# Design review: a nanobody against the P-II family nitrogen regulator of Kiloniella laminariae

Target sequence: MSDKKQPKLVVIITESVIETTLLTDLEVLGVKGFTISDVRGRGHRGTRAGEWGIDGNIRIEIVCGESLSDQILAFLEQKYYDNYAMITYCSDVSVIRPEKFLG

Starting nanobody, numbered sequentially rather than by an antibody scheme: EVQLQASGGGLVQAGGSLRLSCAASGRNLVIPGMAWFRQAPGKEREFVTAILWYTGTTSYTDSVKGRFTISRDNAKNTVYLEMNSLKPEDTAVYYCATLKPGEYKEEYELSDVDYWGQGTQVTVSS

Predicted complex (target, then binder):
């Protein structure tokens, strides 16, 4: 079954220090476009991360298909969650010209 | 660069079983998915099965459904192909491959492949 029916928004909030490495990995997974913003906040720490400061955080937004969104979430859990402060969530979205965001 | 090392081929009688493995190596290894293709004598290379790396979602060509199972071990960067109820028409060189980035497909094409491994011969005798 194709996953082109329902665009997803993946949001990643994490430490700005890993921005370059994380974006490189996401591109290899198939992320073609994203929006990134600097944000402030306090969050829960992973098992191996140090203190998660209020400054120095980024929010990454990705619109993609369901299979890629599922891959991103599984990838982050396997490669990032143990070592970095990170919150990731996914929601259904409607977008104009959805075929541009589906692979 | 990704390097692929396949093993496990050989000669088996019809109805028998074989297990192929393919280990991936490389710097900063992030793989969207892996697949097996095969090429029988005198034929073009064709898709057999694929697995998306992080979700484990699989796809199979119709002729192997129910007989072949793809799986992966993320810690070892290794994909496996368990081949059961083998038939003479399964005789081929089997190639493991990494998939280019993208969304799930029910069948993958040669153009979807990023890196190819060396082939391993599977021969099923009657």
């Amino acid at each position: 079954m194709s996953d082109k029916k329902q665009p997803k928004l993946v949001v990643i909030i994490t430490e700005s220090v890993i921005e370059t490495t994380l974006l490189t990995d996401l591109e290899v997974l198939g992320v073609k476009g994203f929006t990134i913003s600097d944000v402030r906040g306090r969050g829960h720490r992973g098992t191996r991360a140090g203190e998660w400061g209020i400054d120095g955080n980024i929010r990454i937004e990705i619109v993609c298909g369901e299979s890629l969104s599922d891959q991103i979430l599984a990838f982050l859990e396997q490669k990032y969650y143990d070592n970095y402060a990170m919150i990731t969530y996914c929601s259904d979205v409607s977008v104009i010209r959805p075929e541009k965001f589906l692979g | 660069e990704v390097q692929l090392q396949a093993s496990g081929g050989g000669l088996v009688q019809a109805g028998g079983s074989l297990r192929l493995s393919c280990a991936a190596s490389g710097r900063n290894l992030v793989i969207p998915g892996m697949a097996w293709f095969r090429q029988a004598p005198g034929k073009e290379r064709e898709f057999v099965t694929a697995i998306l790396w992080y979700t484990g979602t699989t796809s199979y060509t119709d002729s192997v459904k129910g007989r072949f199972t793809i799986s992966r071990d993320n810690a070892k960067n290794t994909v496996y192909l368990e081949m059961n109820s083998l038939k003479p028409e399964d005789t081929a060189v089997y190639y493991c491959a990494t998939l280019k980035p993208g969304e799930y497909k029910e069948e993958y094409e040669l153009s979807d492949v990023d890196y190819w491994g060396q082939g391993t011969q599977v021969t099923v005798s009657s």

All structures, and every judgment of whether a mutation strengthened, weakened or preserved binding, were computed rather than measured.

## 1. Val30Trp

Swapping in Val30Trp was predicted to leave the nanobody a much weaker binder. In the template, here the starting design, Val30 of CDR1 nestled against the target's Asp25, Val28, Leu29 and Phe75. The mutant could not be placed reliably on the target. This mostly hydrophobic patch suited a compact side chain and probably had no room for an indole.

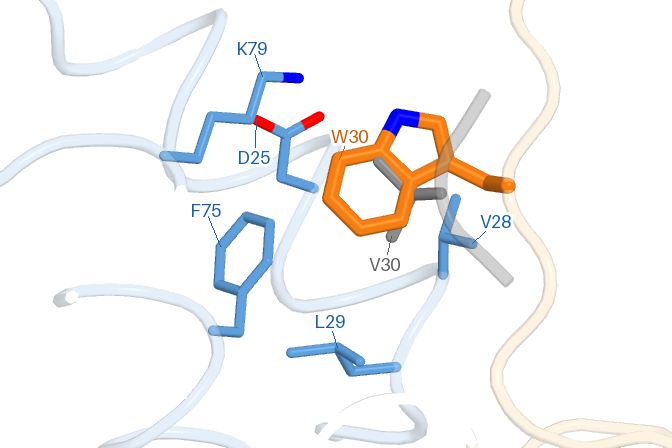
Val30Trp near target Asp25, Val28, Leu29 and Phe75, with the old side chain gray, the new one orange and target residues blue. Each close-up shows one of several predicted models, with close polar atoms joined by dashes; a bond that most other predictions lack is treated as absent in the text.

## 2. Ile31Glu/Leu52Val

With Ile31Glu/Leu52Val, predicted binding suffered badly. Ile31 in CDR1 had made no consistent contact with the target, while Leu52 in CDR2 had rested against target Gln71. No dependable complex emerged for the mutant. A new charge in CDR1 or a β-branched residue beside Gln71 could have disturbed the loops, but their effects could not be separated.

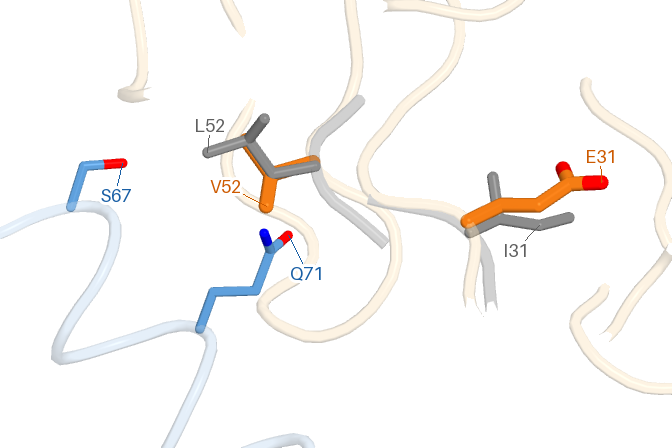
Ile31Glu/Leu52Val with target Ser67 and Gln71.

## 3. Val30Phe

As a result of Val30Phe, computed affinity decreased sharply. Valine's fit against target Asp25, Val28, Leu29 and Phe75 again gave way to an uncertain binding mode. Phenylalanine and tryptophan are both hydrophobic, so their shared outcome pointed to size or shape as the limit here.

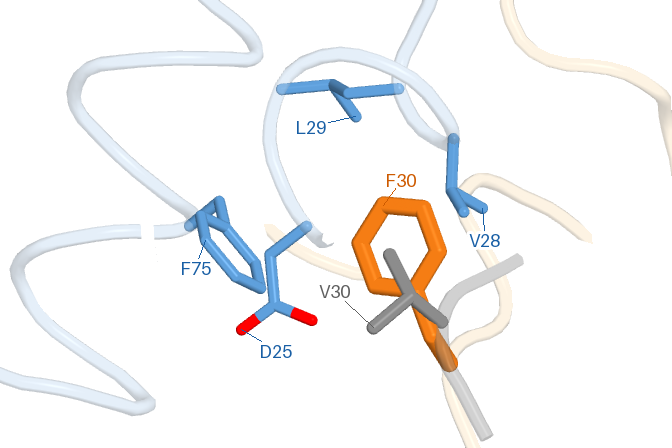
Val30Phe with target Asp25, Val28, Leu29 and Phe75.

## 4. Tyr104His

With Tyr104His engineered in, the nanobody was predicted to be an essentially unchanged partner. This CDR3 position hydrogen-bonded to target Ser67 through its backbone, and histidine kept that bond. The binder's Glu103 gained side-chain packing with target Ser67 and lost it with Leu68, while binder Val30 and Pro101 drew away from target Asp25 and Val28, respectively. A contact made by the main chain plausibly explained the tolerance. The template stayed as it was.

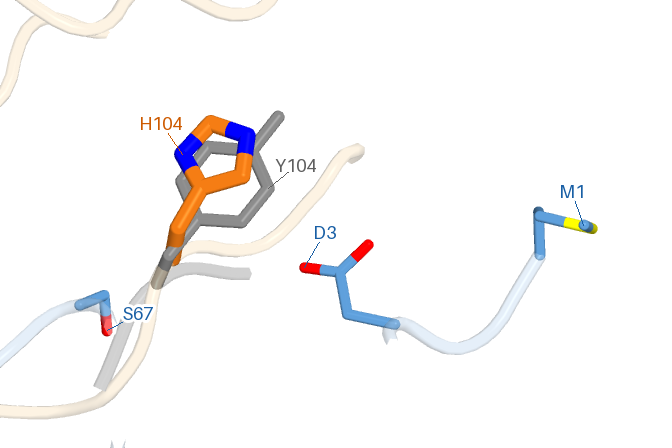
Tyr104His with target Met1, Asp3 and Ser67.

## 5. Tyr54Arg

There was reason to expect that Tyr54Arg made binding far weaker. Tyr54 in CDR2 had lain against target Leu29, Gln71, Ala74 and Phe75, with backbone hydrogen bonds to Gln71 and Gln78. The arginine mutant had no convincing docked arrangement. A long, charged side chain was probably a poor match for this largely nonpolar surface between helices.

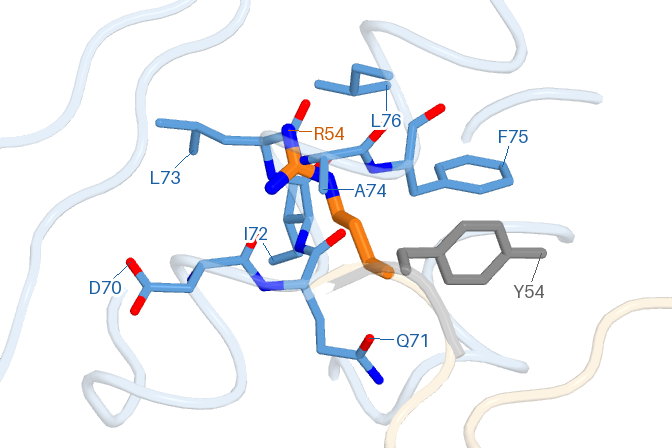
Tyr54Arg laid onto the template's pose, with target residues Asp70 through Leu76.

## 6. Tyr104Leu

Carrying Tyr104Leu, the binder was predicted to attach about as firmly as the template. The backbone bond to target Ser67 survived, and binder Glu103 settled against that serine. Binder Val30 again lost target Asp25, and Pro101 lost target Val28. Position 104 apparently did not require an aromatic ring, but leucine offered no advantage and was not kept.

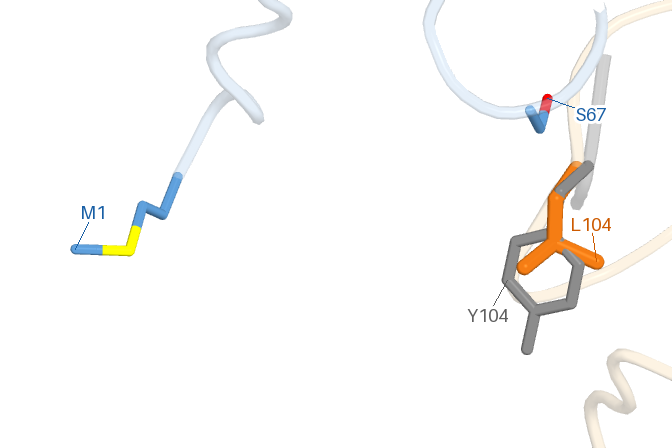
Tyr104Leu with target Met1 and Ser67.

## 7. Pro101Gly

Swapping in Pro101Gly was predicted to make the nanobody a stronger binder. Pro101 in CDR3 had leaned on target Val28 and Gly30, whereas glycine only grazed target Leu29 and Gly30. However, binder Gly102 now formed a backbone-to-backbone hydrogen bond with target Leu29, and binder Pro32 gained contact with the same leucine.

In exchange, binder Val30 lost target Asp25, framework Asn74 lost its hydrogen bond to target Gln78, and Glu103 lost its bond to the backbone of target Gly65. Removing the rigid ring probably let CDR3 bring its main chain against the end of the target helix. This mutant became the template.

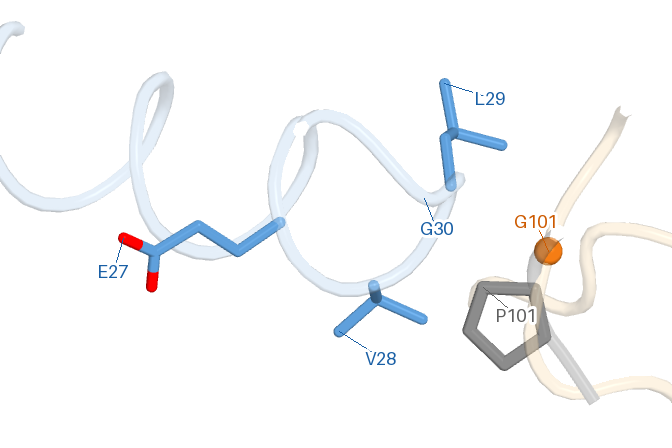
Pro101Gly with target Glu27, Val28, Leu29 and Gly30.

## 8. Pro32Gln/Glu106Arg

For Pro32Gln/Glu106Arg, modelled binding suffered severely. Pro32 in CDR1 had sat against target Val28 and Leu29 and hydrogen-bonded through its backbone to Gln71. Glu106 in CDR3 had only brushed target Lys4. The mutant's position on the target was unresolved. Glutamine may have spoiled a nonpolar contact and the shape of CDR1, and arginine may have been repelled by the lysine, but neither was tested alone.

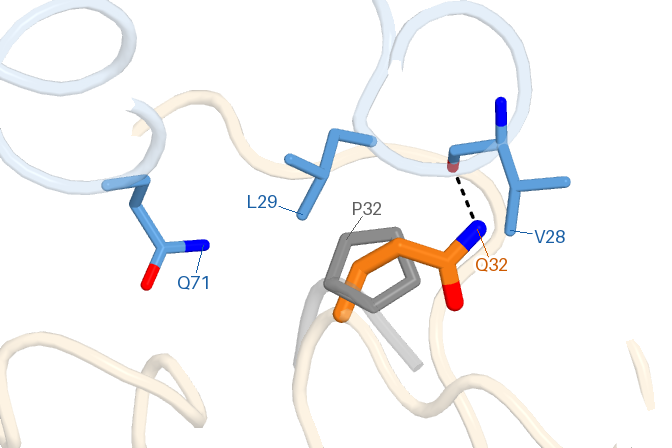
Pro32Gln with target Val28, Leu29 and Gln71.

## 9. Thr57Ser

After Thr57Ser, predicted affinity held. Neither residue at this CDR2 position made a lasting contact with the target, so losing a methyl group presumably mattered little. The template retained threonine.

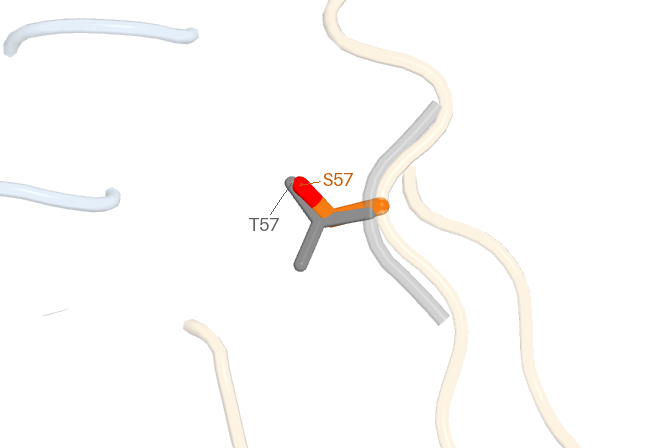
Thr57Ser, with no target residue close enough to be drawn.

## 10. Leu52Ser/Lys100Arg

With Leu52Ser/Lys100Arg built in, the nanobody was expected to be a tighter partner. Serine made only glancing contact with target Gln71, where leucine had pressed against it. In CDR3, Lys100 had skimmed target Val28 and Gly30, and arginine skimmed only Val28. Binder Gly102 gained a backbone hydrogen bond to Gln71.

A small polar residue at 52 may have left the glutamine's amide more accessible, although the gain could not be assigned to either mutation. Both were carried into the template.

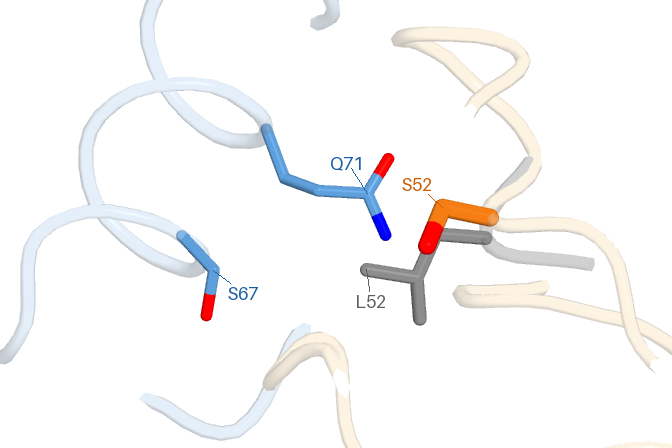
Leu52Ser with target Ser67 and Gln71.

## 11. Tyr104Phe

There was reason to expect that Tyr104Phe made binding stronger. The backbone bond to target Ser67 persisted, and the changes appeared elsewhere. Binder Ser52 hydrogen-bonded to target Gln71 as binder Gly102 ceased to, the backbone of binder Leu29 bonded to target Lys79, and binder Asn74 recovered its bond to target Gln78.

The local contacts did not explain why removing a hydroxyl helped, particularly as histidine and leucine had been neutral on an earlier template. A small shift of the whole nanobody was one possibility. Phe104 joined the template.

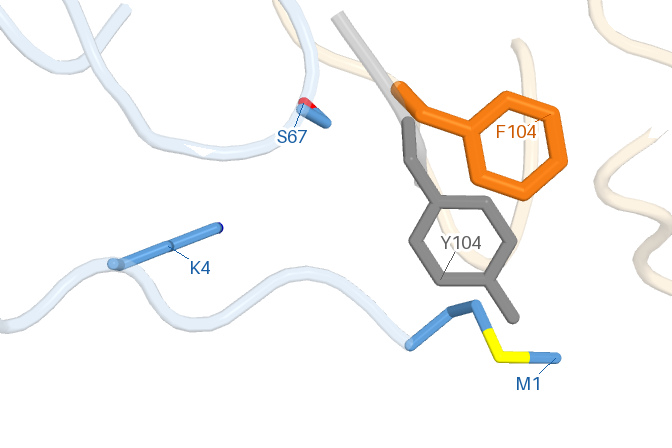
Tyr104Phe with target Met1, Lys4 and Ser67.

## 12. Leu29Thr

Carrying Leu29Thr, the binder was predicted to attach with much the same firmness. The CDR1 leucine's backbone bond to target Lys79 dwindled to a slight contact with threonine, and binder Asn74 lost its bond to target Gln78. These bonds at the rim therefore seemed to contribute little. The template kept leucine.

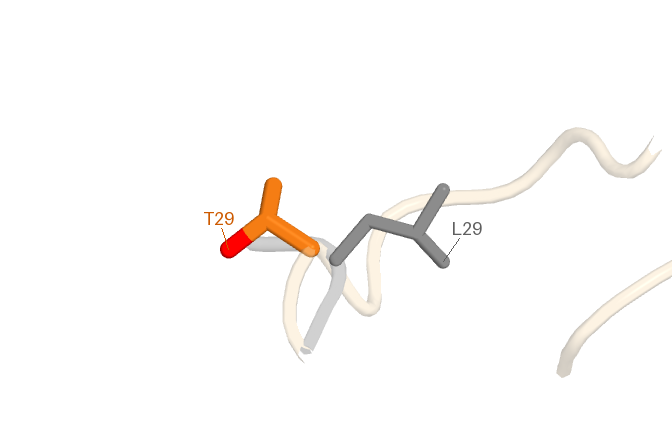
The binder's Leu29Thr, with no target residue near enough to be drawn.

## 13. Tyr54Pro/Phe104Trp

Swapping in Tyr54Pro/Phe104Trp was predicted to leave an about equally good binder. Proline kept contact with target Gln71 and Phe75 and the backbone bond to Gln78, but gave up target Leu29, Ala74 and the backbone bond to Gln71. Trp104 preserved the bond to target Ser67.

Binder Gly102 regained its bond to Gln71 as Pro32 lost its own. Binder Leu29 also parted from target Lys79, and binder Val30 from target Leu29. Tyrosine was thus not indispensable at 54, at least alongside Trp104, perhaps because a compact nonpolar ring could still cover Phe75. Neither mutation was adopted.

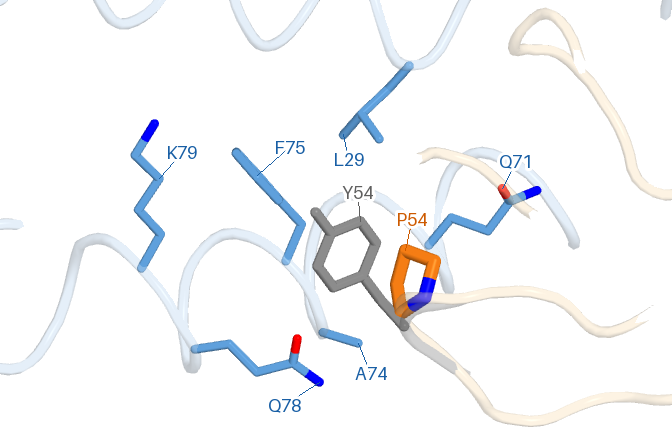
Tyr54Pro with target Leu29, Gln71, Ala74, Phe75, Gln78 and Lys79.

## 14. Gly101Tyr/Phe104Ile

With Gly101Tyr/Phe104Ile, predicted binding suffered greatly. Glycine had lightly contacted target Val28, Leu29 and Gly30, and the much larger tyrosine merely grazed Leu29, Gly30 and Lys32. Ile104 kept the backbone bond to target Ser67 and added packing against it.

Binder Gly102 gained a bond to target Gln71, but Ser52 lost its bond there, binder Leu29 lost its bond to target Lys79, and Glu103 no longer rested on target Gly65. Given the tolerance seen at 104, bulk at 101 was the likelier cause, though isoleucine could not be excluded.

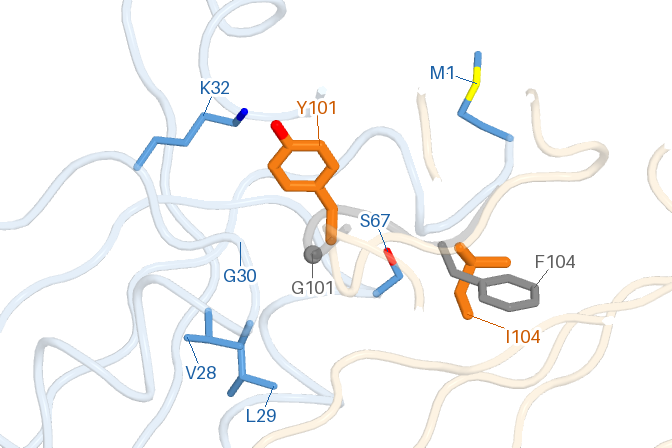
Gly101Tyr/Phe104Ile with target Met1, Val28, Leu29, Gly30, Lys32 and Ser67.

## 15. Tyr54Trp/Gly101Leu

As a result of Tyr54Trp/Gly101Leu, computed affinity fell steeply. No trustworthy complex replaced the one in which Tyr54 covered target Leu29, Gln71, Ala74 and Phe75 and Gly101 lay near target Val28 through Gly30. Both mutations added bulk where the chains approached closely, so crowding at either site could have been responsible.

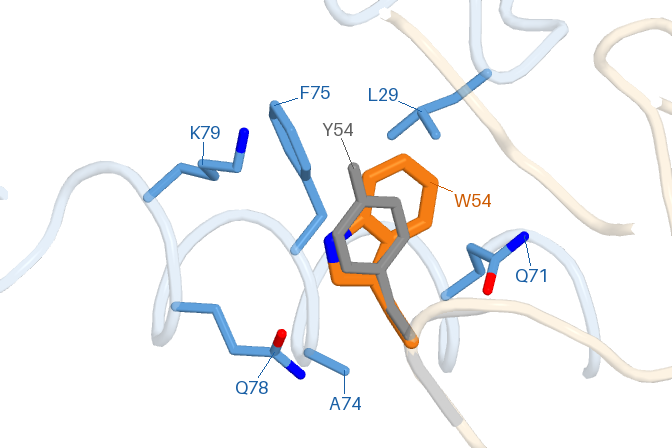
Tyr54Trp laid onto the template's pose, with target Leu29, Gln71, Ala74, Phe75, Gln78 and Lys79.

## 16. Gly101Pro

With Gly101Pro engineered in, the nanobody was predicted to be a far looser partner. The restored proline made fuller contact than glycine with target Val28, Leu29 and Gly30, and binder Trp53 gained a backbone bond to target Gln71. Yet binder Pro32 lost both target Val28 and Leu29, and binder Leu29 lost its bond to target Lys79.

This single reversion confirmed the modelled preference for glycine. Proline seemed to gain its own contacts at the expense of CDR1, and the template was left unchanged.

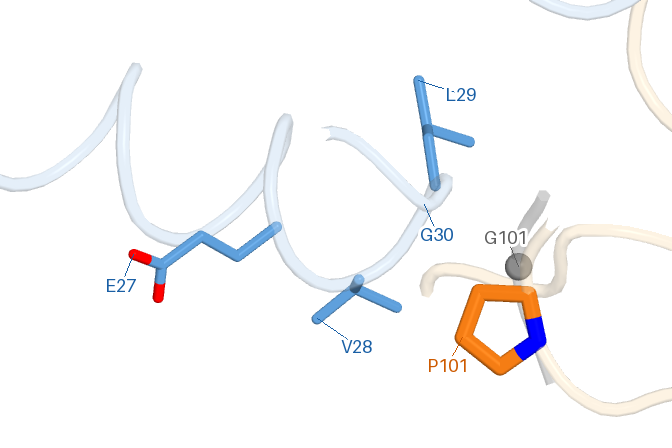
Gly101Pro with target Glu27, Val28, Leu29 and Gly30.

## The resulting design

The best design was mutant 11, which carried Leu52Ser/Lys100Arg/Pro101Gly/Tyr104Phe. It was predicted to bind far better than the starting nanobody, and its interface was modelled with confidence.

Final sequence: EVQLQASGGGLVQAGGSLRLSCAASGRNLVIPGMAWFRQAPGKEREFVTAISWYTGTTSYTDSVKGRFTISRDNAKNTVYLEMNSLKPEDTAVYYCATLRGGEFKEEYELSDVDYWGQGTQVTVSS

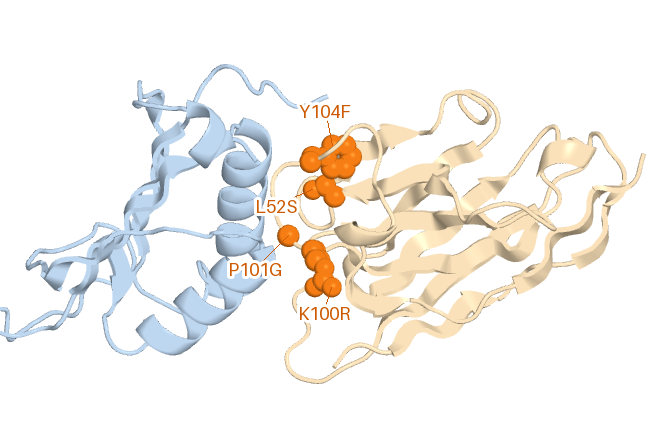
The final complex, with the target pale blue, the binder pale orange and the side chains that differ from the start as orange spheres.

## What the target wants from a binder

The predictions favored close nonpolar cover of target Val28, Leu29 and Phe75, supplied by binder Val30, Pro32 and Tyr54. Position 30 suited compact valine, and position 54 suited tyrosine, with proline tolerated in one double mutant. Target Gln71 was the polar hub, hydrogen-bonding to the backbones of binder Pro32 and Tyr54 and to the small, polar Ser52, with Thr55 alongside. Ser52 was only ever tested together with Arg100.

In CDR3, the predictions favored glycine at 101, which appeared to let the Gly102 backbone pair with target Leu29. Binder Glu103, never varied, hydrogen-bonded to the backbones of target Gly65, Ser67 and Leu68. Position 104 held target Ser67 through its main chain and accepted several side chains, with phenylalanine preferred. Binder positions 29 and 57 each tolerated the one substitution tried.

The predictions argued against large aromatics at binder position 30, arginine at 54 and proline at 101. Bulky residues at 101, tryptophan at 54, Ile104, Ile31Glu, Leu52Val, Pro32Gln and Glu106Arg also warranted caution, although each fared poorly only as part of a pair.